# Side-chain swaps in a minibinder against Cas2

A lone phenylalanine, set beside a pair of leucines, is the only aromatic residue in this largely helical, arginine-rich site on the CRISPR-associated endonuclease Cas2 from Acidithiobacillaceae.

Target sequence: MSRLWMICYDINDSRRRRAIEQELQRYGDRVQKSVFECLLNPEQLRALRTNLLLFLDQEHDSIRYYPLCKRCQDKVCWQGIGNRPDTAEWHIM

Starting 83-residue minibinder: NPYYSKEEMARLIEKYAGTQSLALSRLLKYFKAFMAVENGEEVEDPNLKVAGAYFKSLSPEERERYFKKLSLLVKQEIAEVEQ

Structure prediction before any mutation:
């Protein structure tokens, strides 16, 4: 079963940052300069976390993974440029 | 001691070619791209061109550290698959 994840990062090297962003784009959308919203089932989340470790400098970089339950997804608010979170499971089709 | 050699990793590509594990499959694809760069070859998978550029930017010492990290992650994911 898939869940929406808000993934926030601070990557201190442009080459590593681009590699990490390419992986994130496989599963979701950029919503801020360093924030993605990704729809992930447990297997995809585990694969993503494992693959991002390949590029992460654990002494200088950080990544945080925030799960959004389905009730919370409908309550997300935004101001300025943006869209509501994309929770459509037909992307898996 | 805790790391696979490059030759062991190459054999793992064949052994786990049909794996259902998404994590292991992606790691082994990264190993193939890493070896293509090591051998001066073109990275063929368009989804791995950014990773290939990163590998090309690394010094020999940085490549060795990256390979050791990759080896440890592959070992970890194989343990998960074999459970």
């Amino acid at each position: 079963m898939s869940r929406l994840w808000m993934i926030c990062y601070d990557i201190n090297d442009s080459r590593r940052r681009r590699a990490i962003e390419q992986e994130l784009q496989r599963y979701g959308d950029r919503v801020q300069k360093s924030v993605f919203e990704c729809l992930l089932n447990p297997e995809q989340l585990r694969a993503l976390r494992t693959n991002l470790l390949l590029f992460l400098d654990q002494e200088h970089d950080s990544i945080r993974y925030y799960p959004l339950c389905k009730r919370c997804q409908d309550k997300v608010c935004w101001q300025g440029i943006g869209n509501r979170p994309d929770t459509a499971e037909w992307h898996i089709m | 001691n805790p790391y696979y050699s490059k030759e062991e990793m190459a054999r793992l590509i064949e052994k786990y070619a049909g794996t259902q594990s998404l994590a292991l499959s992606r790691l082994l694809k990264y190993f193939k791209a890493f070896m293509a760069v090591e051998n001066g070859e073109e990275v063929e998978d368009p989804n791995l061109k950014v990773a290939g550029a990163y590998f090309k930017s690394l010094s020999p010492e940085e490549r060795e550290r990256y390979f050791k990290k990759l080896s440890l992650l592959v070992k970890q994911e194989i343990a998960e698959v074999e459970q």

All structures were predicted, and the changes in binding were computed from those modelled interfaces rather than measured.

Initially, binder helix 2 lay against the target from E43 to F55 and also reached target E23 and R26. Helix 3 covered target R15 to Q22 and F55, while helix 4 ran along target R46 to L56. Each trial was made on the incumbent, the best design so far, and swaps were carried forward only where stated. Swaps always refer to binder positions.

## Trial 1: S57G and K69A

Together, S57G in helix 3 and K69A in helix 4 were predicted to weaken binding. K69 had hydrogen-bonded to the backbone of target L53 and L56 and rested against L54, whereas alanine made no lasting contact. Glycine held target R15 only through a backbone hydrogen bond, losing serine's packing. Either loss could have been responsible.

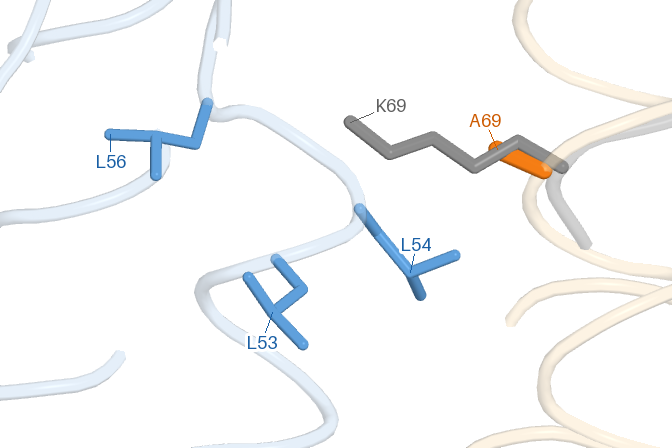
K69A with target L53, L54 and L56, showing, as in all close-ups, the old side chain in gray, the new in orange and target residues in blue. Here and below, any dashes link polar atoms that lie close in one sampled model; a bond that most other predictions lack is treated as absent in the text.

## Trial 2: N47Y and E80S

The loop swap N47Y, with E80S in helix 4, was predicted to be harmless. Asparagine had only grazed target Q22 and R26, while tyrosine lay against that arginine. Serine replaced the E80 salt bridge to target R46 with a hydrogen bond, and binder E77 lost its hold on target T50. Gains and losses may have cancelled.

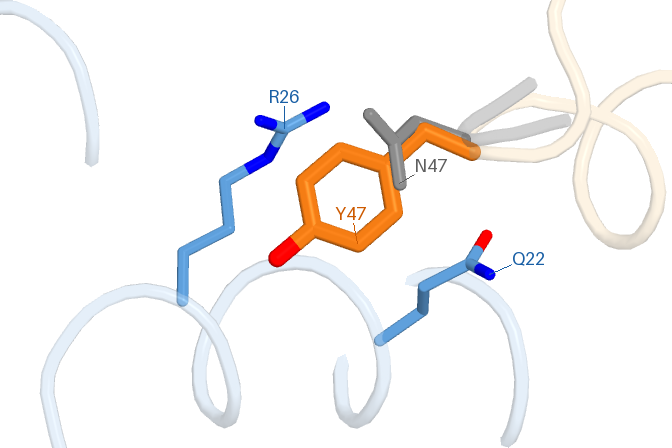
N47Y beside target Q22 and R26.

## Trial 3: K68R

K68R in helix 4 was predicted to leave binding unchanged. Neither side chain engaged the target consistently, and the positive charge was conserved.

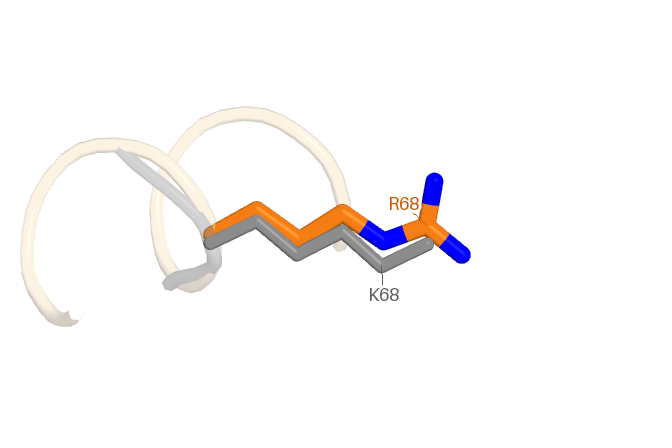
K68R, with no target residue near enough to draw.

## Trial 4: R26K and V50I

Combining R26K in helix 2 with V50I in helix 3 was predicted to be neutral. Lysine kept the salt bridge to target E23 and the contact with N51; it no longer packed against target R26, though that like charge remained close. Isoleucine covered target R18, A19 and Q22 as valine had. Binder N47 added a backbone hydrogen bond to target R26, and L73 reached target T50, without evident benefit.

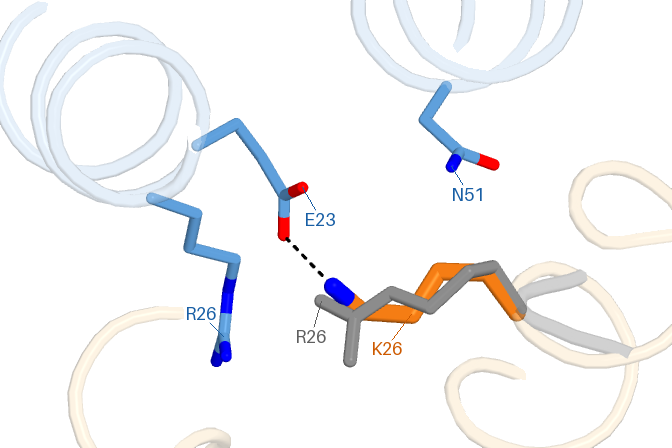
R26K among target E23, R26 and N51.

## Trial 5: L27N

The design carrying L27N in helix 2 was predicted to bind worse. Leucine had nestled against target T50 and L54, and asparagine gave up both for a hydrogen bond to target N51. That bond probably could not repay the lost nonpolar contact and the cost of taking an amide out of water.

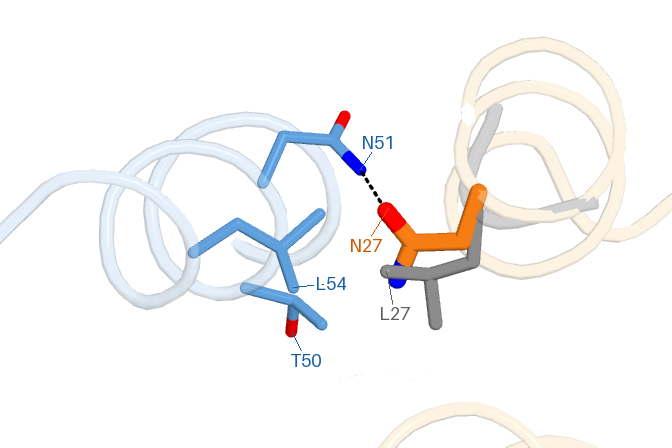
L27N with target T50, N51 and L54.

## Trial 6: Y30F

Y30F in helix 2 was predicted to strengthen binding, and this design became the incumbent. The ring still met target E23, N51, L54 and F55, although the hydrogen bond to E23 disappeared with the hydroxyl. Nearby, binder A23 gained contact with target T50, and L27 lost target L54. A plain ring may have suited this partly hydrophobic spot better than a hydroxyl that had to shed water.

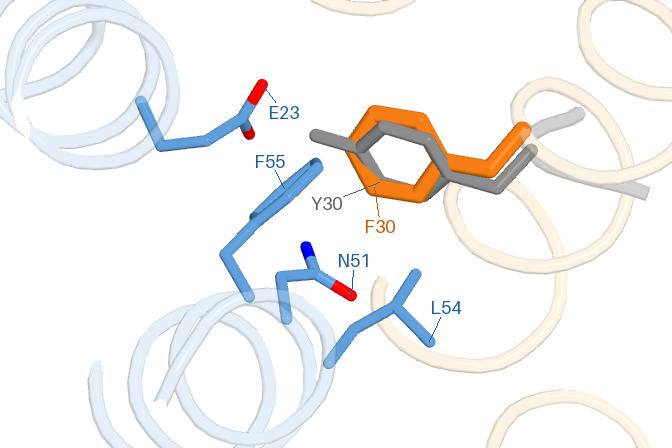
Y30F against target E23, N51, L54 and F55.

## Trial 7: Y54E and S57Q

Y54E and S57Q, both in helix 3, were predicted to have little net effect. Tyrosine had spanned target R15, R16 and F55. Glutamate kept only R15, forming a salt bridge but also approaching the like-charged target D13. Glutamine retained a backbone hydrogen bond to R15 and leaned against it. New contacts from binder Y66 to target F55 and from K69 to the target L54 backbone may have helped offset the missing ring.

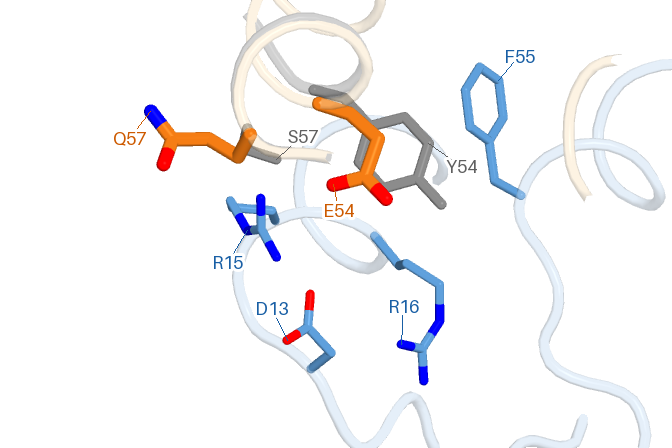
Y54E and S57Q near target D13, R15, R16 and F55.

## Trial 8: A23R and E80I

A23R in helix 2 with E80I in helix 4 was predicted to weaken binding severely. Alanine had fitted against target A47 and T50; arginine kept these contacts but brought positive charge up to target R46. Meanwhile, isoleucine abandoned the E80 salt bridge to R46, and binder E77 lost both target R46 and T50. Target R46 thus traded its acidic partners for a likely repulsive neighbor, though neither swap was tested alone.

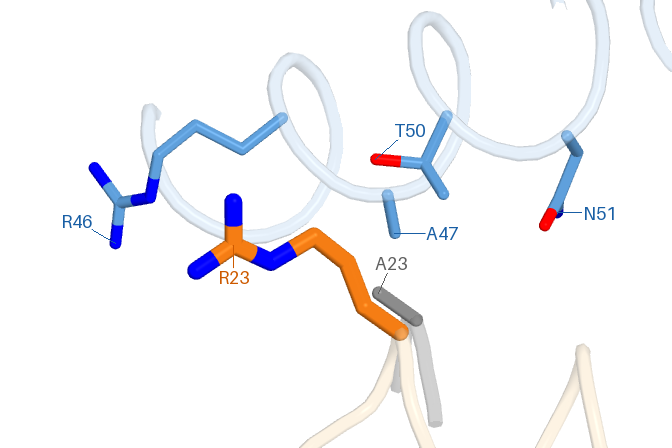
A23R with target R46, A47, T50 and N51.

## Trial 9: E77Q

E77Q in helix 4 was predicted to be harmless. The amide stayed against target T50 but lost the hydrogen bond to it and the salt bridge to target R46. Those bonds apparently added little, perhaps because binder E80 remained near R46.

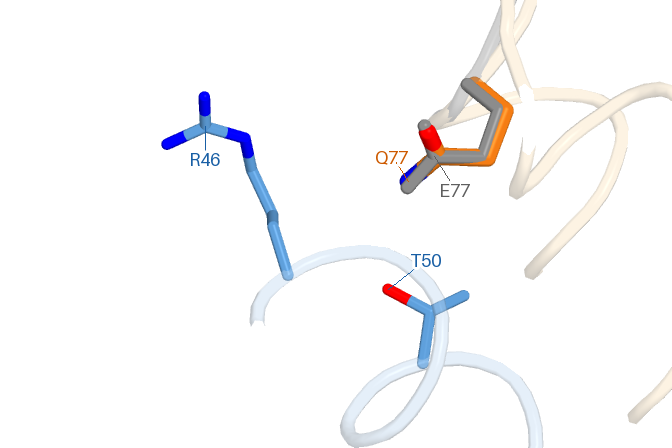
E77Q beside target R46 and T50.

## Trial 10: I13A

Predicted binding was essentially unaltered by I13A. This helix 1 position had no stable contact with the target before or after.

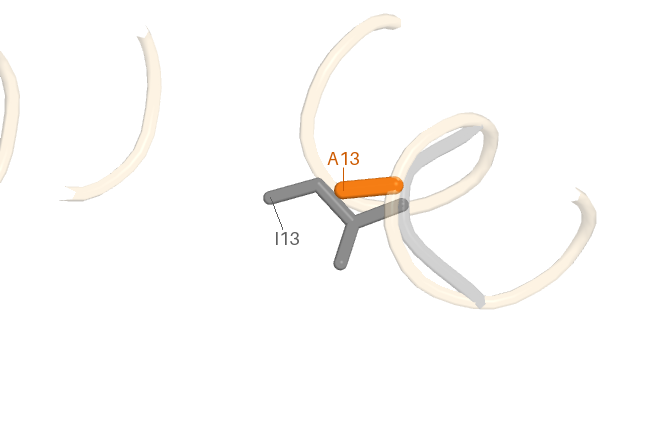
I13A, with no target residue within drawing range.

## Trial 11: F30Y and Y66I

With F30Y in helix 2 and Y66I in helix 4, the design was predicted to bind about as well as the incumbent. The restored hydroxyl bonded to target E23 again, and the ring kept E23, L54 and F55 but lost N51. Isoleucine only brushed target L54, on which Y66 had rested. Since tyrosine at 30 had fared worse before, Y66I may have compensated, but the contacts did not show how.

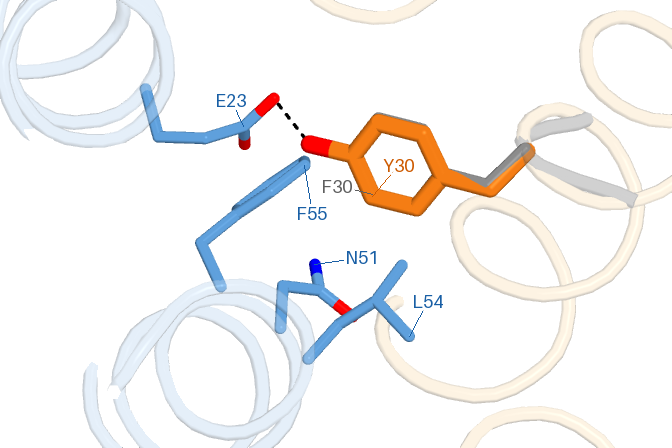
F30Y with target E23, N51, L54 and F55.

## Trial 12: S21K

The loop swap S21K was predicted to be neutral. Like serine, lysine merely skimmed target E43, and no salt bridge formed despite the opposite charges.

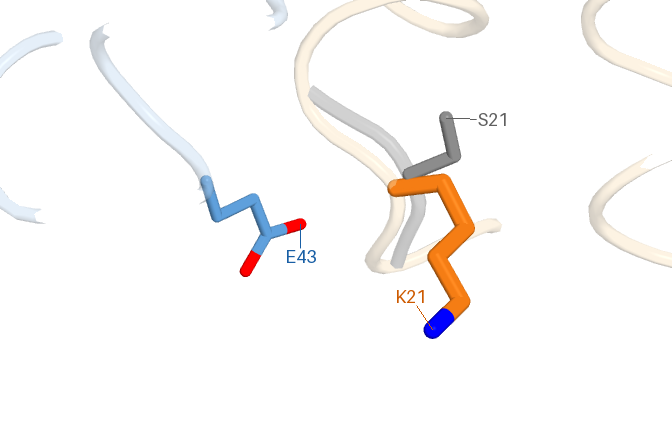
S21K near target E43.

## Trial 13: P46T

P46T was predicted to make no appreciable difference to binding. Both proline and threonine sat in a loop at the interface rim, scarcely reaching target Q22.

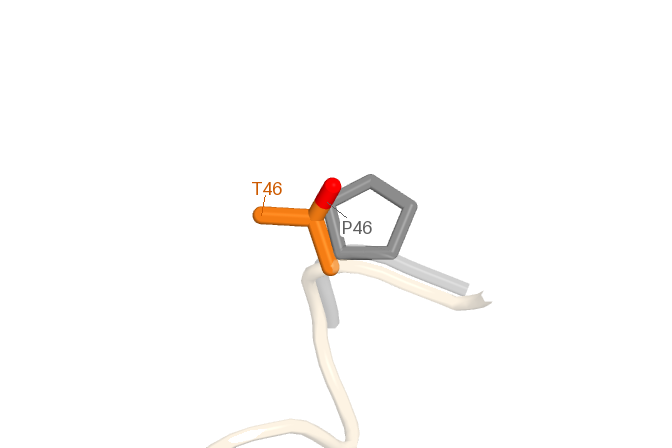
P46T, shown without target residues because none is close enough.

## Trial 14: N47S and Y66L

The loop swap N47S and the helix 4 swap Y66L were jointly predicted to be helpful, and both entered the incumbent. Serine grazed target Q22 and E23, where asparagine had grazed only Q22. Leucine packed against target L54, just as tyrosine had. A compact aliphatic side chain may have fitted better there, but the contacts changed too little to explain the gain or assign it to either swap.

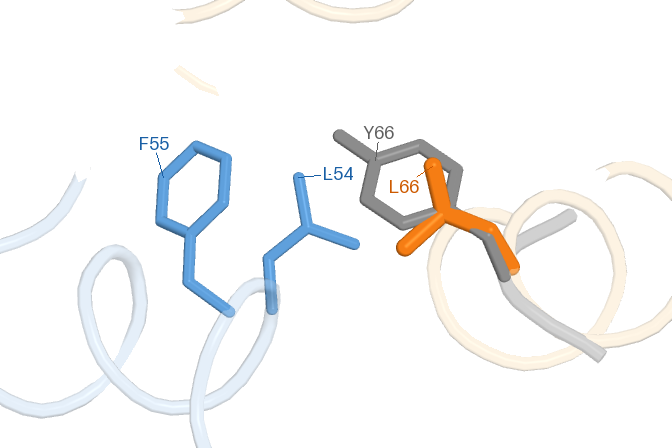
Y66L next to target L54 and F55.

## Trial 15: Y54F and E77K

Pairing Y54F in helix 3 with E77K in helix 4 was predicted to be harmless. Phenylalanine preserved the contacts with target R15, R16 and F55 and added A19. Lysine lost the salt bridge to target R46 but still packed against and hydrogen-bonded to T50. Binder E62 gained a salt bridge to target R15, which might have masked a cost of the charge reversal.

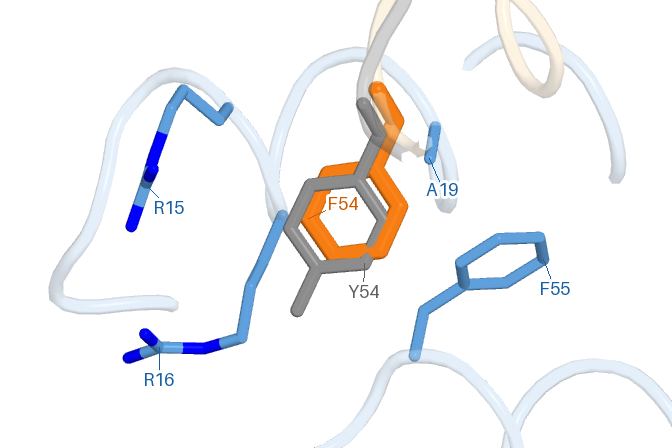
Y54F among target R15, R16, A19 and F55.

## Trial 16: Y54D and S57D

Y54D and S57D in helix 3 were together predicted to be harmful. Both aspartates touched target R15 without forming a salt bridge. The tyrosine's contacts with target R16 and F55 vanished, as did the serine's hydrogen bonds to R15. Unlike the longer glutamate and glutamine of trial 7, these side chains may have been too short to supply replacement bonds.

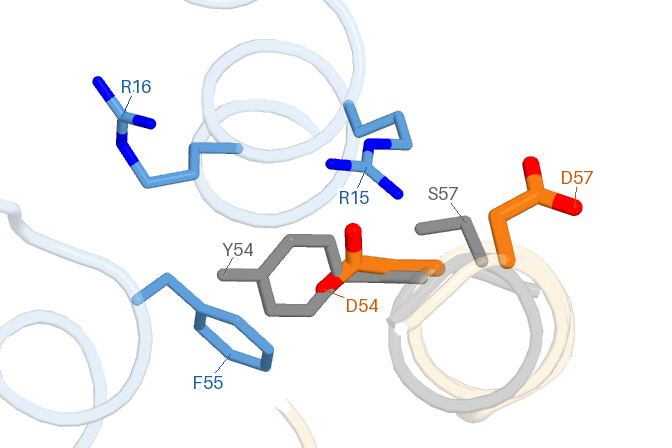
Y54D and S57D with target R15, R16 and F55.

## Trial 17: F55Y and L66M

F55Y in helix 3 and L66M in helix 4 were predicted to leave binding much the same. Binder F55 had touched target F55, a contact tyrosine did not sustain. Methionine kept target L54 and extended to target F55, while binder L27 picked up target T50 and binder F34 reached target L54. Hydrophobic contact seemed to have been redistributed.

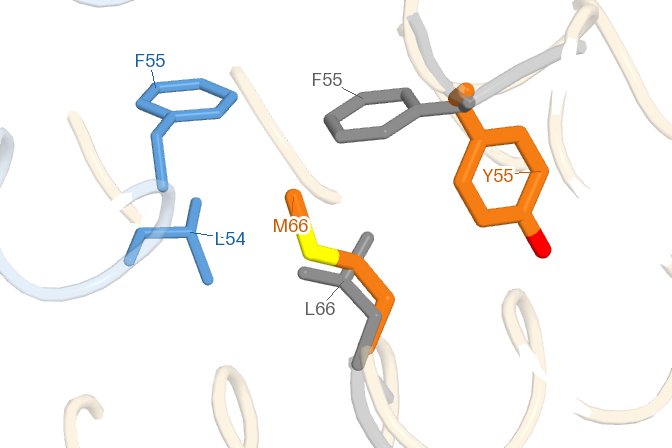
L66M and F55Y beside target L54 and F55.

## The final design

The best design was that of trial 14, carrying Y30F, N47S and Y66L. It was predicted to bind far better than the starting design, with a confidently modelled interface.

Final sequence: NPYYSKEEMARLIEKYAGTQSLALSRLLKFFKAFMAVENGEEVEDPSLKVAGAYFKSLSPEERERLFKKLSLLVKQEIAEVEQ

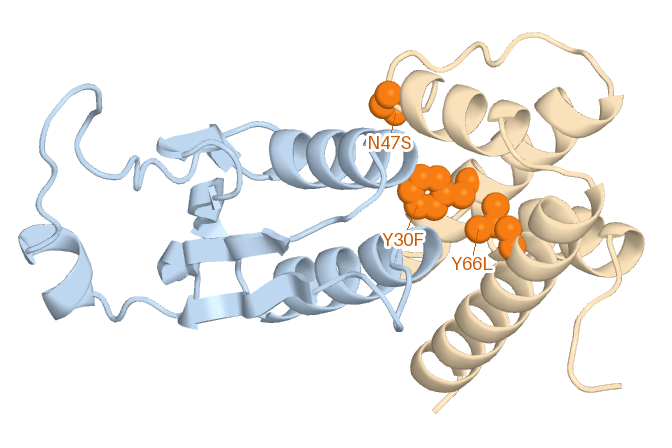
The final complex, with the target pale blue, the binder pale orange and side chains differing from the start as orange spheres.

## What the predictions favor

The predictions favored nonpolar cover for target L53, L54 and F55, supplied by binder F30, A51, F55, L66, L70 and L73. Phenylalanine outperformed tyrosine at 30 when compared alone, leucine at 66 belonged to a helpful pair, and leucine was preferred to asparagine at 27.

Around this core, the favored design kept K69 bonded to the target backbone, a positive residue at 26 facing target E23, and a small aliphatic one at 50 against target A19. Target R15 was best left with bonding partners: an aromatic ring at 54 with serine at 57 served, as did glutamate with glutamine.

Near target R46, the predictions supported a small residue at 23 and an acid at 77 or 80, either acid being dispensable while the other remained. The combinations to avoid were arginine at 23 with isoleucine at 80, aspartates at both 54 and 57, and truncation of both 57 and 69.